Researcher: The starting design is a 65-residue minibinder against an RNA polymerase sigma factor from Paenibacillus, possibly just one domain of it.

The target sequence is: MISDRQLVDSYRSGQQAALAQLIDRYRDDLFRFCCHLSLDRQEAEDLFQEVWVRVLRKLEKYDPERPFKAWLFQVAVNIHKDRYRKWKKLRERLTLAWMDDNSRMKEPRDASPLTEDFLVKKEEVLYLEQCLRTLPKRYLAPLILFYYEEFSYESIGEVLDVPLGTVKSRLNQGKKLLKAAMGERVYE

The starting binder is: MTPEEIKRRIREGTLSQEDVDEVIRILYESDDKEETLDILIMLAWYIVLGNPELKGFFKAVPKLN

Backbone model:
């Protein structure tokens, strides 16, 4: 099997087929990771596509002494964080426009079905989705990397660019926060 | 089904609805709070991303306390 480093070196030397081999190697793992980060298929598809666009632009900055998979997933985490910041900033501007204005457009309504099938999505699933979406972002990626991608603490630190102690503390705090959020819905 | 098999099937996306119901029953009866939390965390993504049947999930959560 050709190593990731050999494939990157081949691509840098003009062998374009080497990039296709890297994409094929990591396609499924990366898409799954994007789905877990985004919790929405369309957002995951957009994230997935942007990761590969950014990888092509930044291959000269890739440090070949670091595992390619860790760098690839780091790019995904960074794009996800950038999207969150941009989205937050846009929402703040739209909120100001709503407040400023008499000519303003209606608040977008969710595209929820007005149809007979609304009942398929149960309150419990929506609550659980809310628990995951409200988790502070610094805890989200470590939990996914640990539980679903089975990364070692060291590999998680490589992806997130944080010390091992920070990885351990974020995993512990993320578990604690999810436990508390899920436990707020008590059945007695 | 063992806790390790449960985790494996969650990662692979191969839990049927009947499997999920059995897992929740196993977690409700378990005394291992750390392992129960691990599996409930993994199930959270599993359910949200494409397996919306959630019978009894939140009944198992109080066992973590």
């Amino acid at each position: 099997m050709i190593s990731d480093r050999q494939l990157v070196d081949s691509y840098r030397s003009g062998q374009q087929a080497a990039l296709a081999q890297l994409i094929d190697r990591y396609r499924d793992d990366l898409f799954r990771f994007c789905c877990h980060l985004s919790l929405d298929r369309q957002e995951a598809e957009d994230l997935f596509q942007e990761v590969w666009v950014r990888v092509l632009r930044k291959l000269e900055k890739y440090d070949p002494e670091r595992p390619f998979k860790a760098w690839l997933f780091q790019v995904a985490v960074n794009i996800h964080k950038d999207r969150y910041r941009k989205w937050k900033k846009l929402r703040e501007r739209l909120t100001l426009a709503w407040m400023d204005d008499n000519s303003r457009m209606k608040e977008p309504r969710d595209a929820s079905p007005l149809t007979e099938d609304f009942l398929v999505k149960k309150e419990e699933v929506l609550y659980l989705e809310q628990c995951l979406r409200t988790l502070p972002k610094r805890y989200l990626a470590p939990l996914i990397l640990f539980y679903y991608e089975e990364f070692s603490y060291e590999s998680i630190g490589e992806v997130l660019d944080v010390p091992l102690g920070t990885v351990k503390s974020r995993l512990n705090q993320g578990k604690k926060l999810l436990k508390a959020a899920m436990g707020e819905r008590v059945y007695e | 089904m063992t806790p390790e098999e449960i985790k494996r099937r969650i990662r692979e996306g191969t839990l049927s609805q009947e499997d999920v119901d059995e897992v929740i029953r196993i977690l409700y009866e378990s005394d291992d709070k750390e392992e129960t939390l691990d599996i409930l965390i993994m199930l959270a993504w599993y359910i949200v991303l494409g397996n919306p049947e959630l019978k009894g999930f939140f009944k198992a959560v109080p066992k973590l306390n």

How does it sit?

Modeller: All the structures and outcomes here are computational predictions of the interface, not measurements. The binder's third helix lies along a largely hydrophobic surface, with Trp45 among target residues including His36, Leu132, Ile144 and Tyr148. Its fourth helix brings Phe57, Phe58 and Val61 against a patch spanning the target's Tyr127, Leu128 and Met182. Around these, binder Arg11, Asp38 and Glu53 form salt bridges with target Glu150, Lys175 and Lys122, respectively. This design is our first reference, the design each variant is built on and compared with.

Researcher: What does L40S/F58M do?

Modeller: It scores far below the reference, with no reliable pose. Binder Leu40 only grazes target Met182, whereas Phe58 rests against the target's Glu124, Tyr127 and Arg185. Methionine lacks that flat ring, and serine may weaken the third helix, so either edit could be responsible.

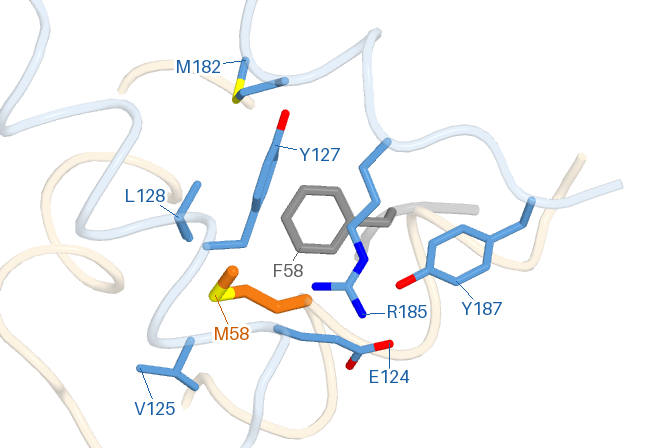
F58M laid onto the earlier pose near Glu124, Tyr127 and Arg185, with the old side chain gray, the new one orange and target residues blue. Throughout, dashed lines are the polar contacts of just the one model drawn; the description keeps to bonds found in a majority of the models.

Researcher: And L37I/F57N?

Modeller: Predicted binding is much weaker, and the binder finds no convincing placement. In the reference, its Leu37 lies against target Lys175 and Lys179, and Phe57 covers target Leu128 and Met182. A small, polar asparagine probably suits that greasy patch poorly, though isoleucine's different branching could also contribute.

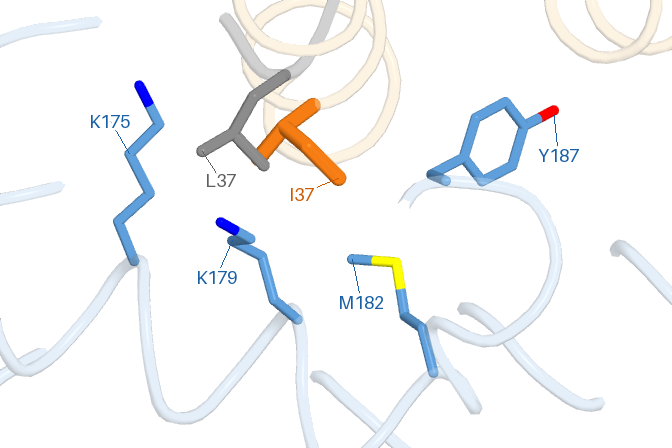
L37I with target Lys175, Lys179 and Met182.

Researcher: How does D38Y/L54N fare?

Modeller: It ranks far lower, without a dependable pose. Binder Asp38 hydrogen-bonds to target Tyr147 and pairs with Lys175, and a bulky, neutral tyrosine cannot keep that salt bridge. The other edit puts a polar group where loop residue Leu54 meets target Glu124. Their effects cannot be separated.

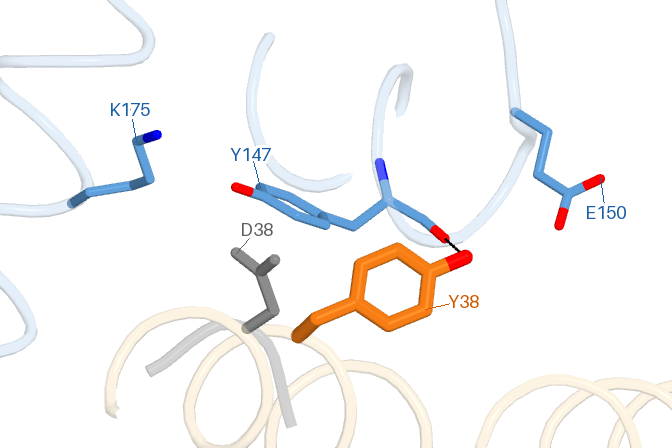
D38Y beside target Tyr147, Glu150 and Lys175.

Researcher: What about F57N/L64P?

Modeller: This falls far below the reference, and its placement is uncertain. The binder again gives up the ring over target Leu128 and Met182. Its Leu64 normally touches target Lys179 and hydrogen-bonds to it through the backbone, which proline could distort. Two poor variants sharing F57N cast suspicion on that edit without isolating it.

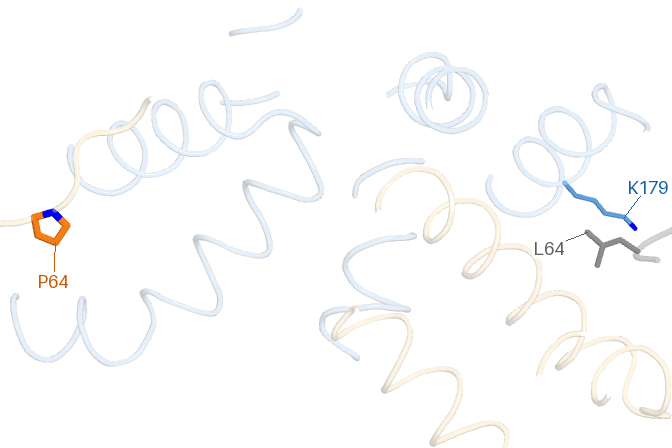
L64P laid onto the earlier pose, next to target Lys179.

Researcher: What happens with L37F/L49I?

Modeller: Predicted binding is far weaker, with no trustworthy pose. Both edits keep hydrophobic character but alter shape. A ring may fit badly where binder Leu37 meets target Lys175 and Lys179, or isoleucine may not reproduce Leu49's fit against target Cys35, His36 and Leu39.

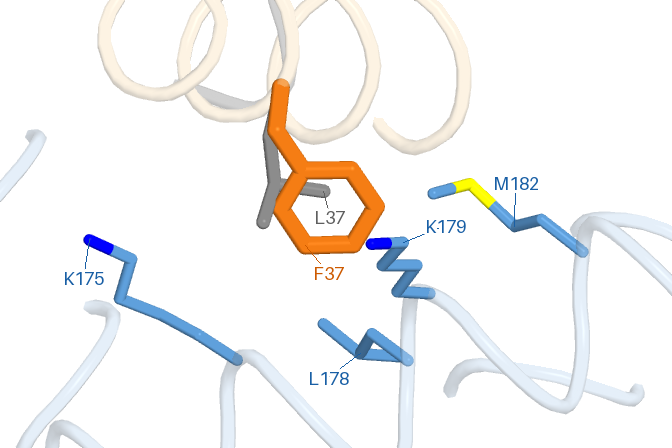
L37F laid onto the earlier pose among target Lys175, Leu178, Lys179 and Met182.

Researcher: And P52F/V61I?

Modeller: It scores above the reference and replaces it. In the binder's loop, Pro52 has no consistent contact, while Phe52 just brushes target Val125. Ile61 keeps valine's contact with target Met182 and also reaches Gly183. Added hydrophobic surface may help, as might freeing the loop from proline, but neither edit can claim the gain alone.

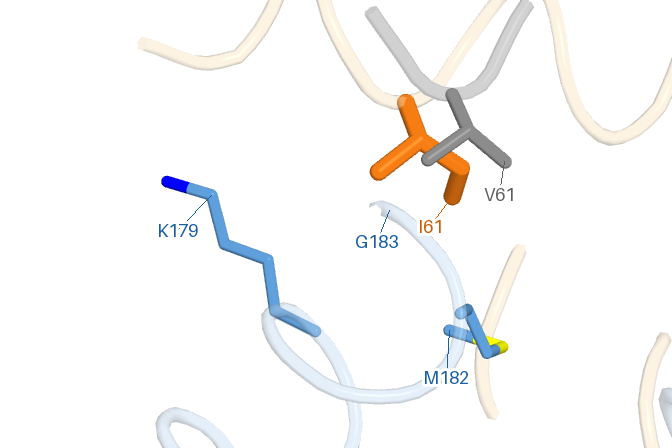
V61I with target Lys179, Met182 and Gly183.

Researcher: From there, what does F57D/I61L do?

Modeller: It ranks far lower. The pose shifts, and neither new residue holds a steady contact. The binder's Phe58 also leaves target Tyr127 and Arg185, and Leu64 loses its backbone hydrogen bond. Placing a charge where Phe57 covers target Leu128 and Met182 plausibly dislodges the fourth helix, although leucine may share the blame.

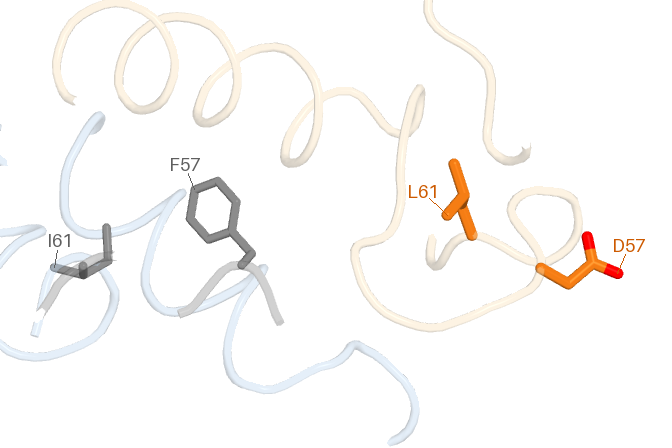
F57D/I61L with the old binder laid onto the new pose, and no target residue near enough to be drawn.

Researcher: How about I41Y/N51V?

Modeller: The variant scores far below the reference and has no credible pose. Binder Ile41 nestles among target Tyr147, Lys175 and Leu178, where tyrosine may be too large. Asn51 has no regular target contact, but valine could still disturb the binder's loop.

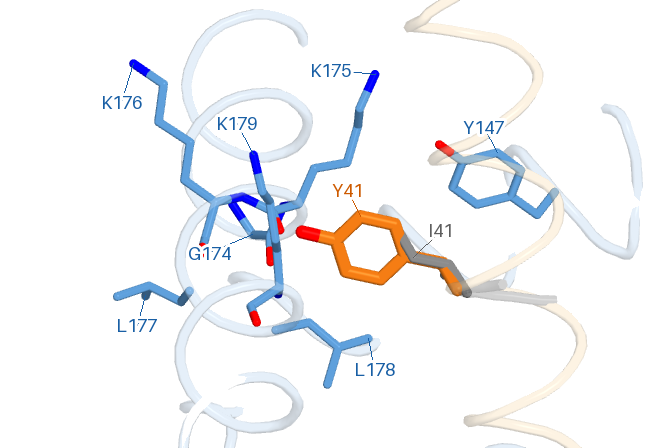
I41Y laid onto the earlier pose among target Tyr147, Lys175 and Leu178.

Researcher: What comes of L54P/P62A?

Modeller: Predicted binding is stronger, so this becomes the reference. Binder Pro54 keeps leucine's contact with target Glu124 but drops Val125, and position 62 makes no steady contact either way. Binder Glu53 now packs against target Lys122, while some packing elsewhere disappears, including Ile61 on target Gly183. The contacts do not explain the gain well. Removing a proline from the fourth helix might steady the binder itself.

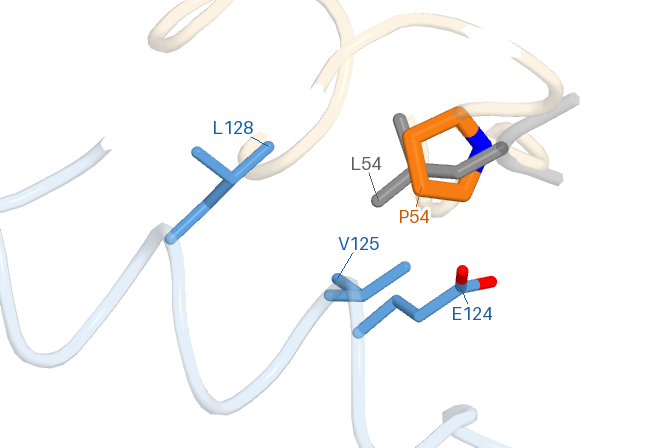
L54P beside target Glu124, Val125 and Leu128.

Researcher: And R11H/V48Y?

Modeller: That ranks lower. Binder His11 keeps arginine's hydrogen bond to the backbone of target Tyr147 but loses the salt bridge to Glu150. Tyr48 retains valine's contacts with target Leu128 and Glu129, adds Leu39 and Val125, and hydrogen-bonds to Glu129. More contacts need not mean a better fit, and the ring may be awkward here, though the pair leaves the cause open.

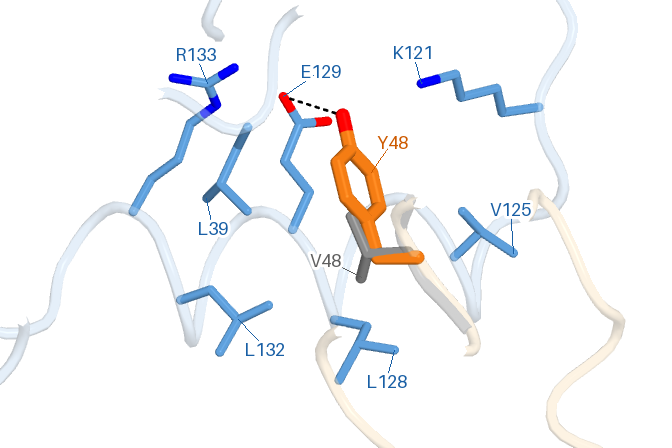
V48Y among target Leu39, Val125, Leu128 and Glu129.

Researcher: What does I41L/I47L give?

Modeller: It scores level with the reference, which stays. Binder Leu41 keeps target Tyr147, Lys175 and Leu178 and adds Met182, while Leu47 meets target Leu128 just as isoleucine does. A salt bridge from binder Glu34 to target Lys175 drops out. Both sites appear to accept an aliphatic side chain of the same size.

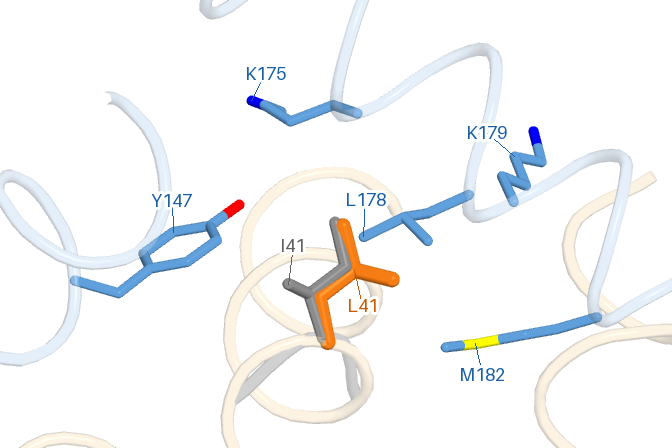
I41L with target Tyr147, Lys175, Leu178 and Met182.

Researcher: What about E53D/F57R?

Modeller: Predicted binding is much weaker. The binder moves, so that Arg57 lies on target Phe31 instead of Leu128 and Met182, and Asp53 pairs with target Arg41 instead of Lys122. Binder Phe58 loses target Glu124 and Tyr127 too. Every polar or charged replacement of Phe57 so far accompanies a large drop, suggesting that this patch needs a hydrophobic partner.

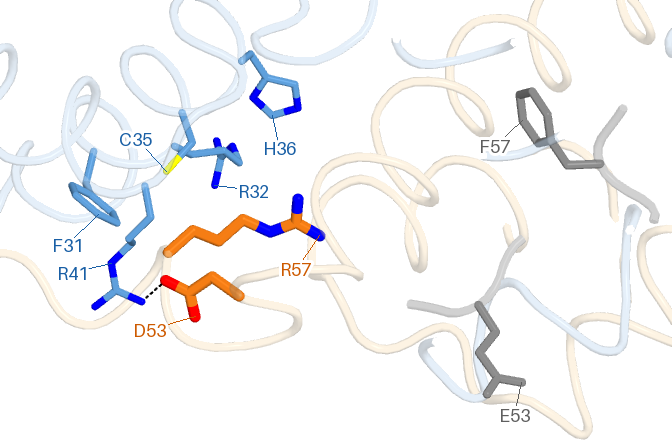
E53D/F57R with the old binder laid onto the new pose, near target Phe31, His36 and Arg41.

Researcher: And E53D/I61V?

Modeller: Its rank is essentially unchanged. Binder Asp53 gives up the salt bridge to target Lys122, touches Lys121 and sits near the like-charged Glu124. Val61 still meets target Met182, though binder Leu64 loses its backbone hydrogen bond. Since E53D is tolerated here, F57R is the likelier cause of the previous drop.

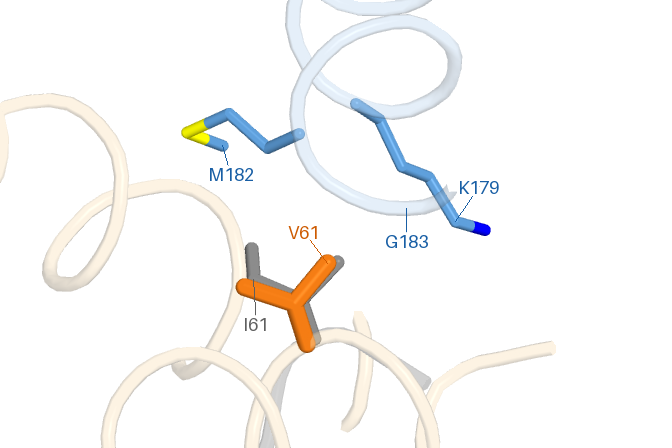
I61V near target Lys179, Met182 and Gly183.

Researcher: How does P54L/I61V compare?

Modeller: It scores about the same as the reference. Binder Leu54 touches target Val125 and Leu128 as well as Glu124, and Val61 stays on target Met182. Both edits restore starting residues, which hints that the earlier gains owe more to the binder's Phe52 and Ala62, although neither is tested alone.

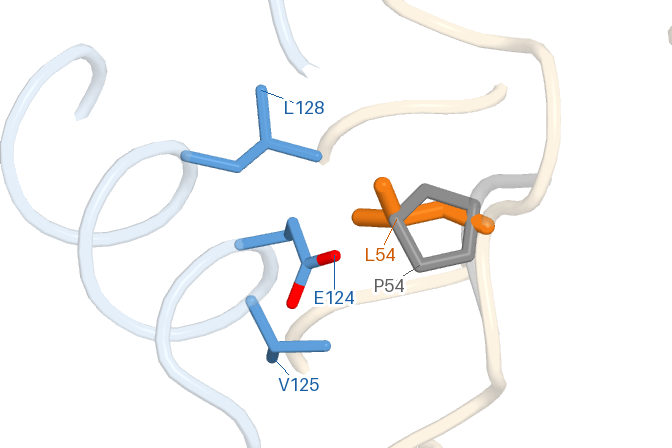
P54L with target Glu124, Val125 and Leu128.

Researcher: What happens with R11G/I41L?

Modeller: Predicted binding holds steady. Binder Gly11 loses all of arginine's contacts with target Tyr147, Tyr148 and Glu150, while Leu41 again adds target Met182. Unless leucine compensates, Arg11 contributes little despite its salt bridge. That makes V48Y the more probable reason that R11H/V48Y ranks lower.

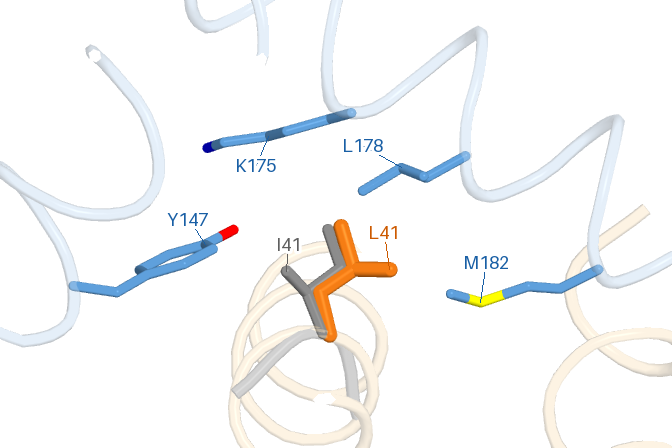
I41L among target Tyr147, Lys175, Leu178 and Met182.

Researcher: And E53K/I61V?

Modeller: It ranks alongside the reference. Reversing the charge at binder position 53 removes the salt bridge to target Lys122 and leaves no lasting contact, while Val61 keeps target Met182. The charge pair seems dispensable, perhaps because water competes for such groups at the edge of an interface.

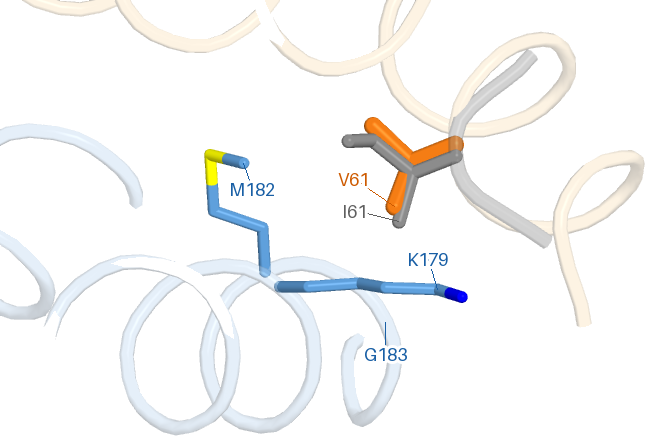
I61V beside target Lys179, Met182 and Gly183.

Researcher: What does L37V/F52Y do?

Modeller: There is no real change in predicted binding. Binder Val37 touches target Lys175 as well as Lys179, and Tyr52 skims target Val125 much as phenylalanine does. Since valine is tolerated, branching near the backbone is an unlikely explanation for the drop with L37I/F57N, which points further toward F57N.

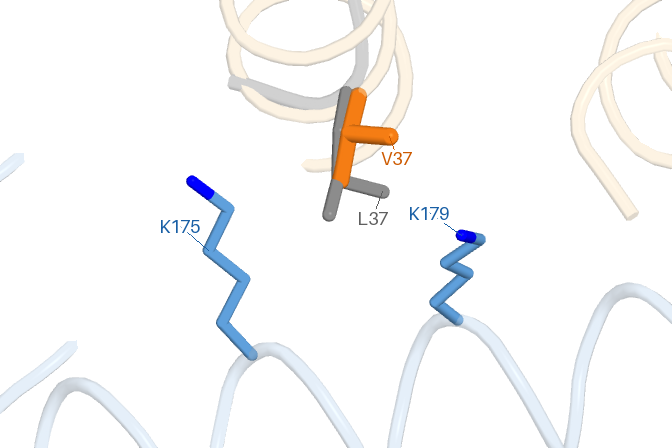
L37V next to target Lys175 and Lys179.

Researcher: Which design comes out best overall?

Modeller: The one carrying P52F/L54P/V61I/P62A. It ranks far higher than the start, and its interface is predicted with confidence.

Its sequence is: MTPEEIKRRIREGTLSQEDVDEVIRILYESDDKEETLDILIMLAWYIVLGNFEPKGFFKAIAKLN

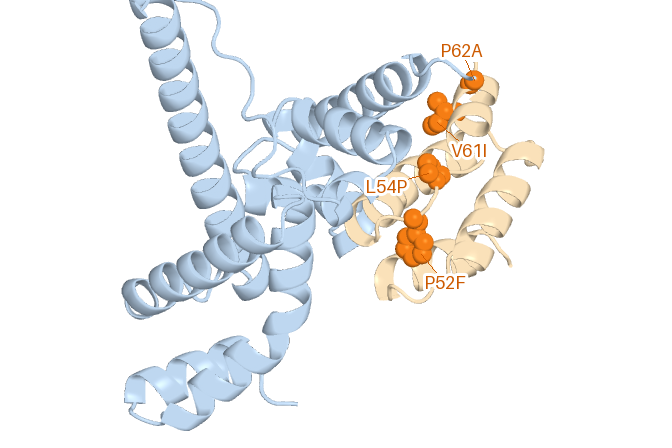
The whole final complex, with the target pale blue, the binder pale orange and side chains that differ from the start as orange spheres.

Researcher: So what does this target want from a binder?

Modeller: The predictions favor a hydrophobic face spread over the binder's third and fourth helices. The clearest case is Phe57 on target Leu128 and Met182, where variants with asparagine, aspartate or arginine all score far lower. Trp45 sits at the heart of the interface, though no edit tests it. Phe58, Leu49 and Asp38, which pairs with target Lys175, look worth keeping, but that evidence comes from paired edits.

Modest aliphatic side chains suit the other packing sites: leucine or valine at binder position 37, isoleucine or leucine at 41 and 47, valine at 48, and isoleucine or valine at 61. The highest-ranking designs also have an aromatic residue at 52 and alanine at 62, with either proline or leucine at 54. The salt bridges from Arg11 and Glu53 appear optional. The predictions argue against polar groups at 57 and, less firmly, against bulky rings at 37, 38, 41 and 48.